Tuning a Minibinder Against a Blue Copper Domain

The target is a blue (type 1) copper domain-containing protein from Alphaproteobacteria, and the binder is a 64-residue minibinder.

Target sequence: MFLDRRTVTAMLVGLGFSGRAAWAQGKTVDVSMAQSPKMRFVPETVTVKAGDTVKWTNPHNISHTVTFDPSKAATAANAALPAGVEPFDSGAVEEEGTFSHTFTVKGTYKYVCAYHEAMGMVGTVIVT

Starting design: DIKRIKKILYRLLDRYSKLYYRLRMELAKRNEKGEARERGEREIKRVRFIRFIIQELLEELDAQ

The starting design rests two helices against a surface made mostly of loops. Along the binder's first helix, Tyr10 and Leu13 cover the target's Gln35, Met39 and Ile62. Asp14, Ser17 and Lys18 make polar contacts with the target's Ser63, His116 and Glu94, while Tyr21, Arg24 and Met25 reach its Ala114, Tyr115, Lys72 and Ala74. From the second helix, Arg51 and Gln55 lie against the target's Met119, and Asp62 hydrogen bonds to its Ser36.

Each round mutates the parent sequence, meaning the best design so far, and is judged against it. All structures and binding effects here are computed, and none has been tested experimentally.

Round 1. With Asp14Asn, Tyr20Trp and Ala28Lys, the binder is predicted to grip the target better. Asn14 keeps the aspartate's contacts with the target's Ile62 and Ser63, without the charge. The other two positions previously had no lasting contact. Now Trp20 spreads its large ring over the target's Ala74, Tyr115 and Ala118, and Lys28 reaches the backbone of Ser71. The added contacts plausibly help, though the three mutations cannot be credited separately. All three enter the parent sequence.

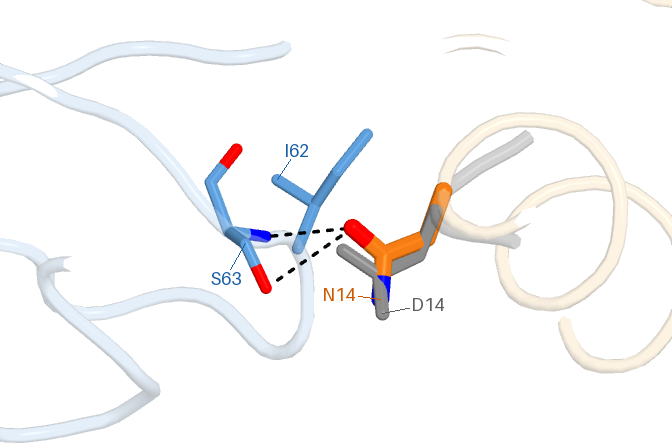
Asp14Asn beside the target's Ile62 and Ser63, with the old side chain in gray, the new one in orange and target residues in blue. These views use one predicted model apiece and draw its polar contacts as dashes; the discussion ignores those that don't recur across predictions.

Round 2. When you put Lys18Tyr into the binder, predicted affinity falls. The lysine forms a salt bridge with the target's Glu94, hydrogen bonds to Ser63 and leans on Tyr115. Tyrosine keeps only the Tyr115 contact, so the ring seems a poor exchange for a positive charge beside an acidic residue. Lys18 stays.

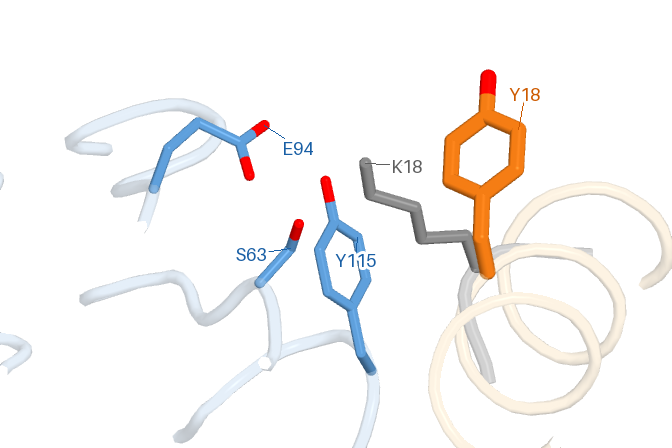
Lys18Tyr with the target's Ser63, Glu94 and Tyr115.

Round 3. Modeled binding with Leu13Met, Trp20Met and Tyr21Trp worsens sharply. Met13 adds a contact with the target's Met119, and Trp21 covers the same residues as the tyrosine, but Met20 loses hold of the patch that tryptophan covered. The binder's Arg24 also loses its backbone hydrogen bonds, and Met25 leaves the target's Lys72. The damage is spread along the helix and cannot be pinned on one mutation. None is kept.

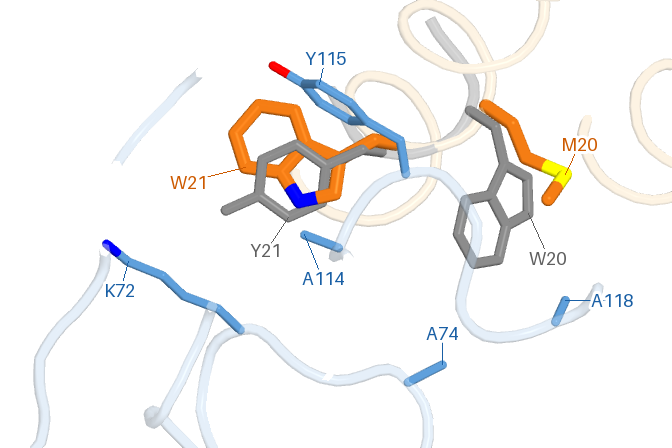
Tyr21Trp and Trp20Met near the target's Lys72, Ala74, Ala114, Tyr115 and Ala118.

Round 4. Ser17Pro is likely a major setback. The serine nestles against the target's Tyr115 and His116 and hydrogen bonds to the histidine. With proline, the model finds no reliable way to place the binder. Proline lacks both the hydroxyl and the backbone NH that a helix relies on, so it may distort the main binding helix. Ser17 remains.

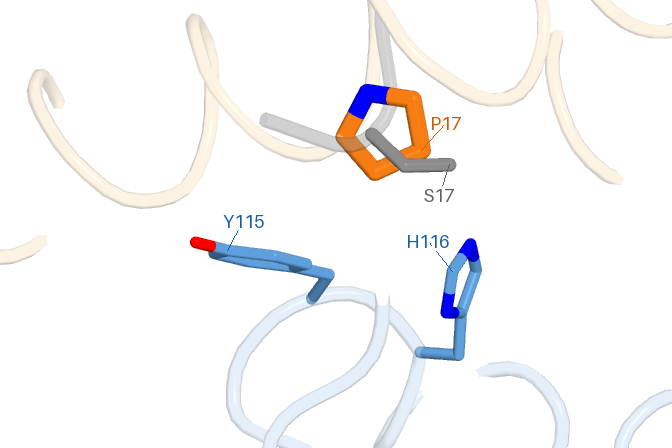
Ser17Pro next to the target's Tyr115 and His116.

Round 5. Predicted affinity for the Arg24Glu variant goes down steeply. Arginine donates hydrogen bonds to the backbone of the target's Lys72 and Ala73 and rests on Ala74. Glutamate is shorter and, when charged, cannot donate to backbone carbonyls, which probably explains why it makes no stable contact. The binder's Lys28 picks up a bond to Ala73, but the variant is still dropped.

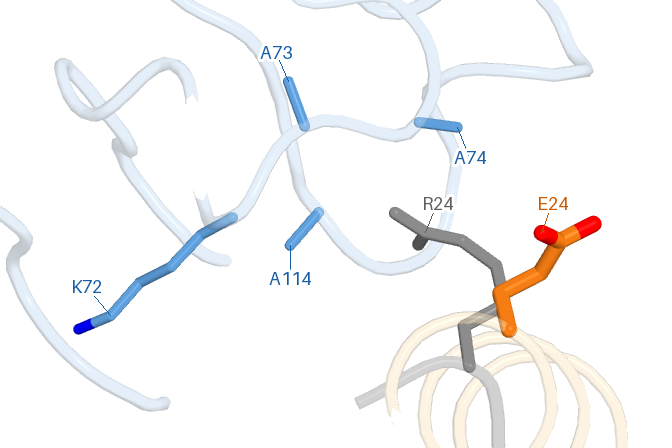
Arg24Glu with the target's Lys72, Ala73, Ala74 and Ala114.

Round 6. With Tyr21Phe, the binder is expected to grip the target about the same. Phenylalanine still sits on the target's Ala114 and Tyr115 and also touches Lys72. This suggests that the ring does the work and the hydroxyl adds little. The parent sequence keeps its tyrosine.

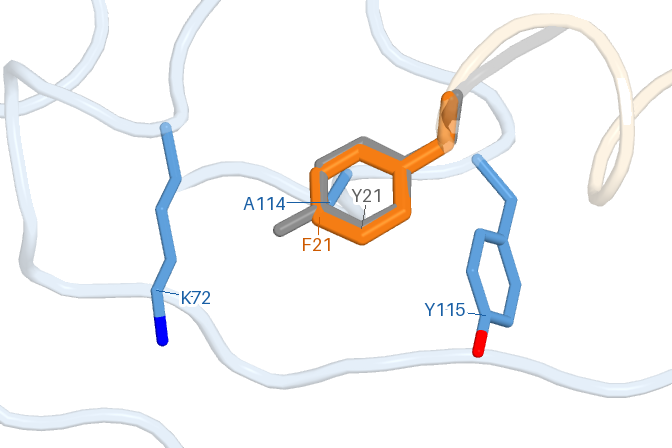
Tyr21Phe among the target's Lys72, Ala114 and Tyr115.

Round 7. When you put Met25Lys into the binder, computed affinity drops a long way. Methionine lies against the target's Lys72, whereas the new lysine finds no lasting partner. A lysine's hydrocarbon stem is a reasonable surface for a nonpolar neighbor, but a second positive charge may be repelled. Met25 stays.

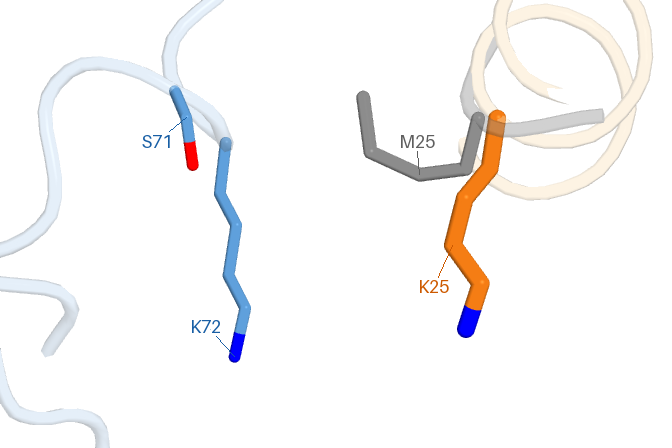
Met25Lys beside the target's Ser71 and Lys72.

Round 8. Predicted binding with Arg51Met improves greatly. On the second helix, methionine gives up arginine's hydrogen bond to the backbone of the target's Tyr115 but stays against Met119. Elsewhere, the binder's Trp20 gains contact with Glu117, Tyr10 bonds to the backbone of Gln35, and Arg24 trades its Ala73 backbone bond for one to Ala114. An uncharged, flexible side chain probably suits the nonpolar Met119 better and lets the binder settle. Met51 joins the parent sequence.

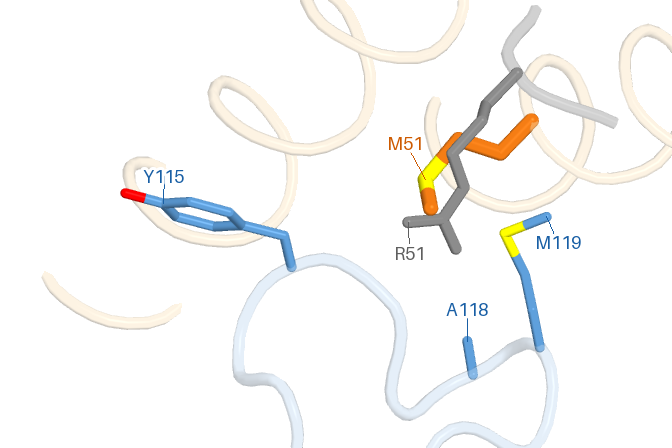
Arg51Met with the target's Tyr115, Ala118 and Met119.

Round 9. Met51Tyr is likely a step back. Tyrosine still meets the target's Met119, but the binder's Ser17 no longer packs against His116, Trp20 loses Glu117, and Tyr10 loses its backbone bond to Gln35. The bulky, rigid ring may keep the helices from seating as they do with methionine, which is retained.

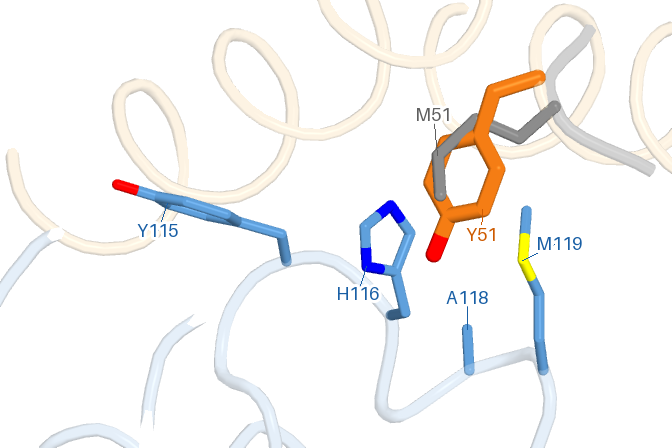
Met51Tyr near the target's Tyr115, His116, Ala118 and Met119.

Round 10. Predicted affinity for the Ser17Asn variant goes down. Asparagine preserves the hydrogen bond to the target's His116 but loses the contact with Tyr115. The binder's Leu13 also comes away from Met119, and Trp20 from Glu117. Even a modestly larger polar residue appears to crowd this spot, so serine stays.

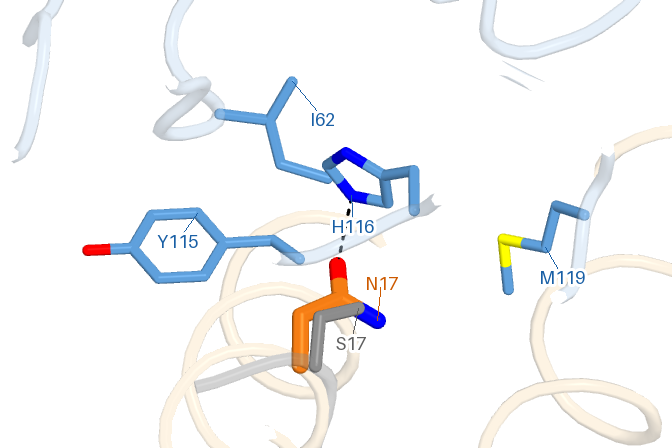
Ser17Asn surrounded by the target's Ile62, Tyr115, His116 and Met119.

Round 11. With Ser17Leu, the modeled binder grips the target much worse. Leucine touches the target's Tyr115 but loses His116, and the whole binder shifts. Its Tyr10 leaves Gln35 and Met39 for Asn61 and Ile62, and Asn14 gains a bond to the backbone of Asn61. Together, the three substitutions at position 17 suggest a need for a small, polar residue that leaves the helix intact. Leucine is discarded.

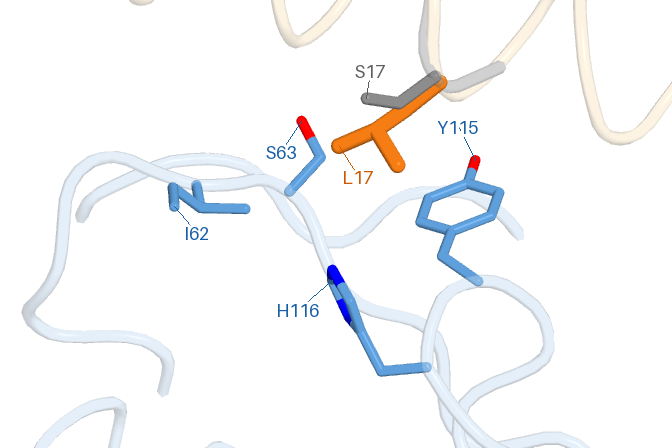
Ser17Leu with the target's Ile62, Ser63, Tyr115 and His116, showing the old binder overlaid on the new pose.

Round 12. When you put Tyr10Asn, Lys18Leu and Trp20Leu into the binder, predicted affinity falls heavily. Asn10 hydrogen bonds to the target's Gln35 but lacks the ring that covered Gln35 and Met39. Leu18 gives up the bonds to Ser63 and Glu94, and both new leucines only graze Tyr115. Three sets of contacts shrink at once, so their shares of the loss are unknown. The parent sequence is unchanged.

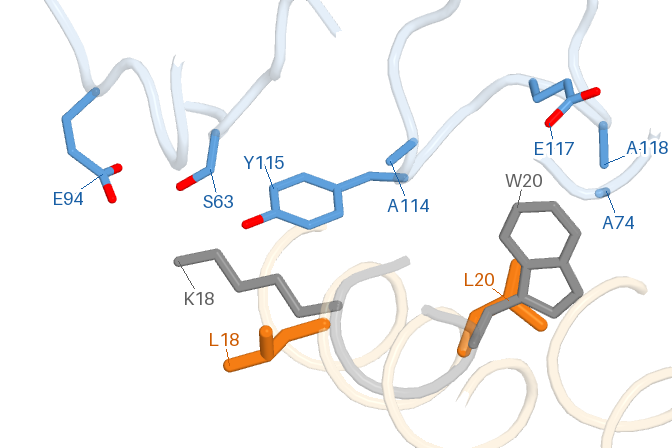
Trp20Leu and Lys18Leu with the target's Ser63, Ala74, Glu94, Ala114, Tyr115, Glu117 and Ala118.

Round 13. Computed binding with Arg24Tyr, Gln55Leu and Glu59Tyr worsens markedly. Tyr24 bonds to the backbone of the target's Ala73 and Ala74, in place of arginine's links to Lys72 and Ala114. Leu55 stays on Met119 but cannot make glutamine's bond to the backbone of Pro37. Tyr59 rests on Pro37, which glutamate only brushed. Meanwhile, the binder's Tyr10 loses Met39 and Leu13 loses Met119. The new contacts apparently fail to replace the old ones, and all three mutations are left behind.

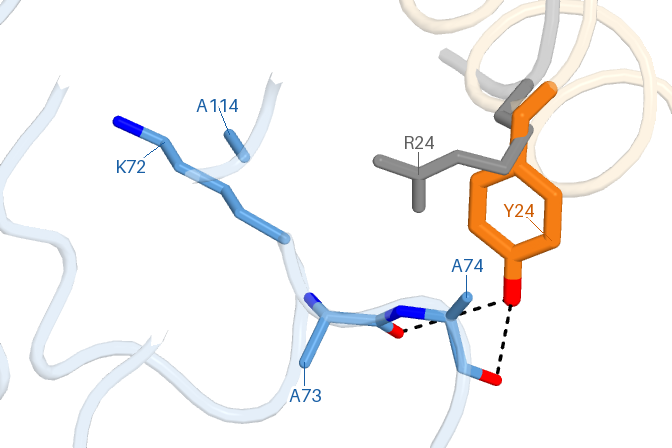
Arg24Tyr beside the target's Lys72, Ala73, Ala74 and Ala114.

Round 14. Tyr21Phe, now in the parent sequence that carries Met51, is likely a wash. The ring again covers the target's Ala114 and Tyr115, supporting the idea that the hydroxyl is dispensable. The binder's Tyr10 loses its backbone bond to Gln35 at no evident cost. Tyr21 remains.

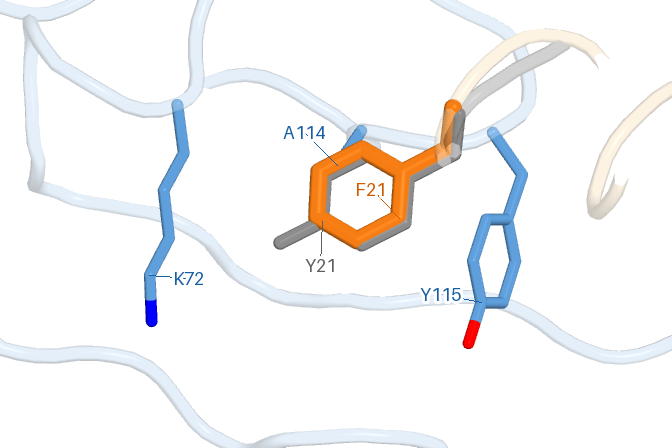
Tyr21Phe with the target's Lys72, Ala114 and Tyr115.

Round 15. Predicted affinity for the Asp1Ser variant stays about the same. Neither residue engages the target from this position at the tip of the chain. The bond from the binder's Tyr10 to the target's Gln35 disappears here too, so its loss is a weak explanation for setbacks in other rounds. Asp1 is kept.

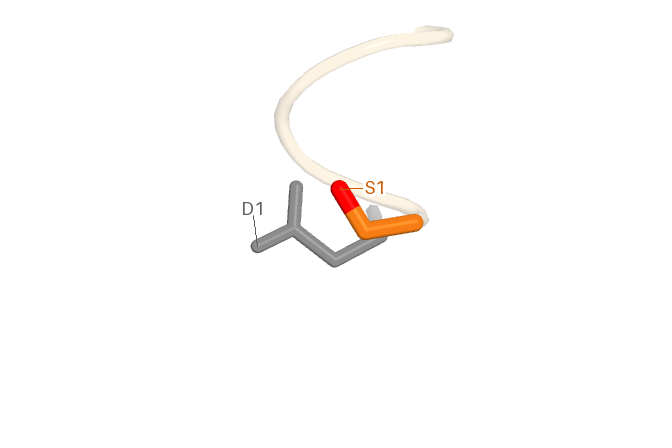
Asp1Ser, with no target residue near enough to be drawn.

Round 16. With Leu13Val, the binder is predicted to hold the target about as well. Leucine touches the target's Met39, Ile62 and Met119, while the shorter valine reaches only Met39, and the binder's Lys18 gains packing against Ser63. The contacts do not clearly explain why the smaller residue costs so little. Leu13 stays.

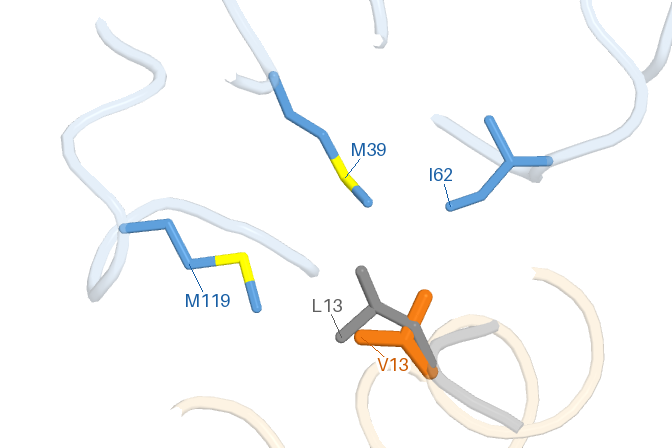
Leu13Val facing the target's Met39, Ile62 and Met119.

Round 17. When you put Trp20Tyr, Tyr21Trp and Arg24Met into the binder, expected affinity falls steeply. Tyr20 only skims the surface that tryptophan covered, while Trp21 keeps the contacts with the target's Ala114 and Tyr115. Met24 still touches Ala74 but cannot supply arginine's hydrogen bonds to the target backbone. The losses at positions 20 and 24 are plausible causes, though neither is isolated. The variant is set aside.

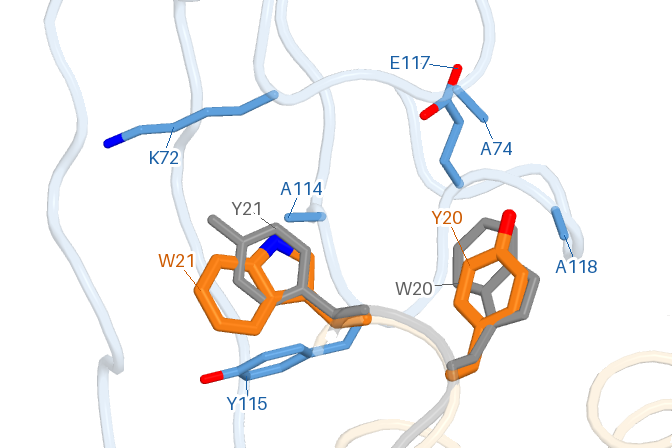
Trp20Tyr and Tyr21Trp with the target's Lys72, Ala74, Ala114, Tyr115, Glu117 and Ala118.

Round 18. Modeled binding with Lys18Leu, Trp20Lys and Gln55Leu worsens substantially. Leu18 rests on the target's Tyr115 but forfeits Ser63 and Glu94, Lys20 makes only glancing contact with Tyr115, and Leu55 loses the bond to Pro37. The binder's Tyr10 and Leu13 also lose contacts. Removing polar links and a broad ring together probably loosens the interface in several places. None of these mutations is carried forward.

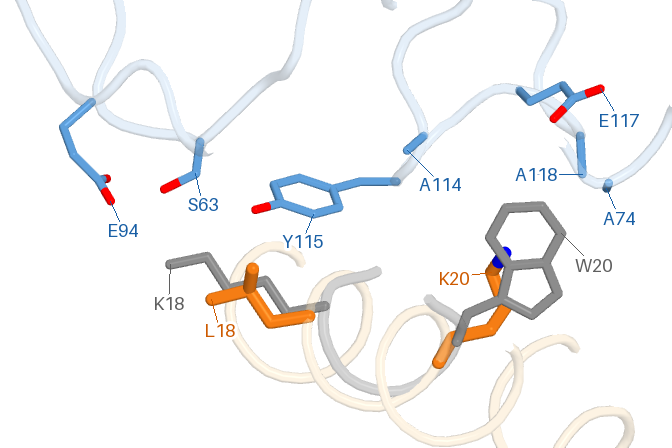
Trp20Lys and Lys18Leu near the target's Ser63, Ala74, Glu94, Ala114, Tyr115, Glu117 and Ala118.

Round 19. Met51Ile is likely a setback. Isoleucine still contacts the target's Met119, and the small changes elsewhere also occur in neutral variants, so the contacts offer little explanation. Its shorter, branched shape may simply fit less well. Met51 stays.

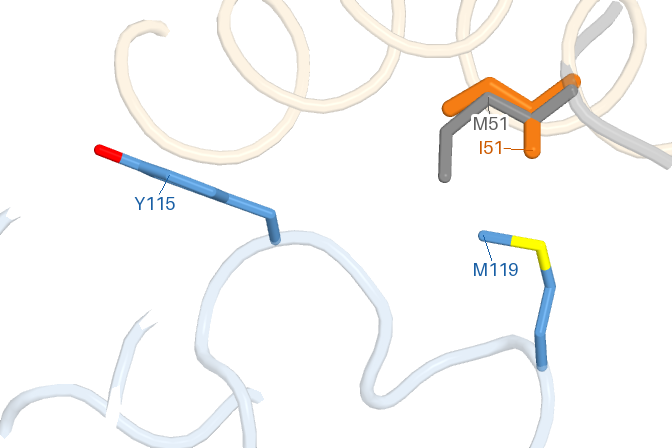
Met51Ile beside the target's Tyr115 and Met119.

The best design overall comes from round 8 and carries Asp14Asn, Tyr20Trp, Ala28Lys and Arg51Met. It is predicted to bind far better than the starting design, with a confidently modeled interface.

Final design: DIKRIKKILYRLLNRYSKLWYRLRMELKKRNEKGEARERGEREIKRVRFIMFIIQELLEELDAQ

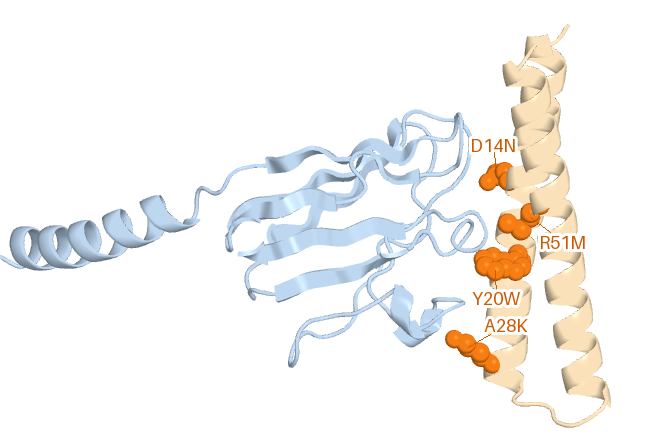
The whole final complex, with the target in pale blue, the binder in pale orange and side chains that differ from the start as orange spheres.

So what does this target want? The predictions favor a first helix that holds a small serine at position 17 against the target's Tyr115 and His116, with a positive Lys18 reaching Glu94 and Ser63. They also favor a long hydrogen bond donor, Arg24, for the target's backbone, and an uncharged Met25 beside its Lys72. On the second helix, they favor methionine at position 51 against the target's Met119, ahead of arginine, tyrosine or isoleucine.

The broad ring of Trp20 looks worth keeping, since every variant that replaces it is predicted to bind much worse, although each carries other mutations too. The evidence for Tyr10, Asn14, Lys28 and Gln55 also comes only from combinations. There is some freedom at position 21, which accepts tyrosine or phenylalanine, and at position 13, which accepts leucine or valine.

The predictions argue against proline or extra bulk at position 17, trading the charge at 18 for a ring, a negative charge at 24 and a positive charge at 25.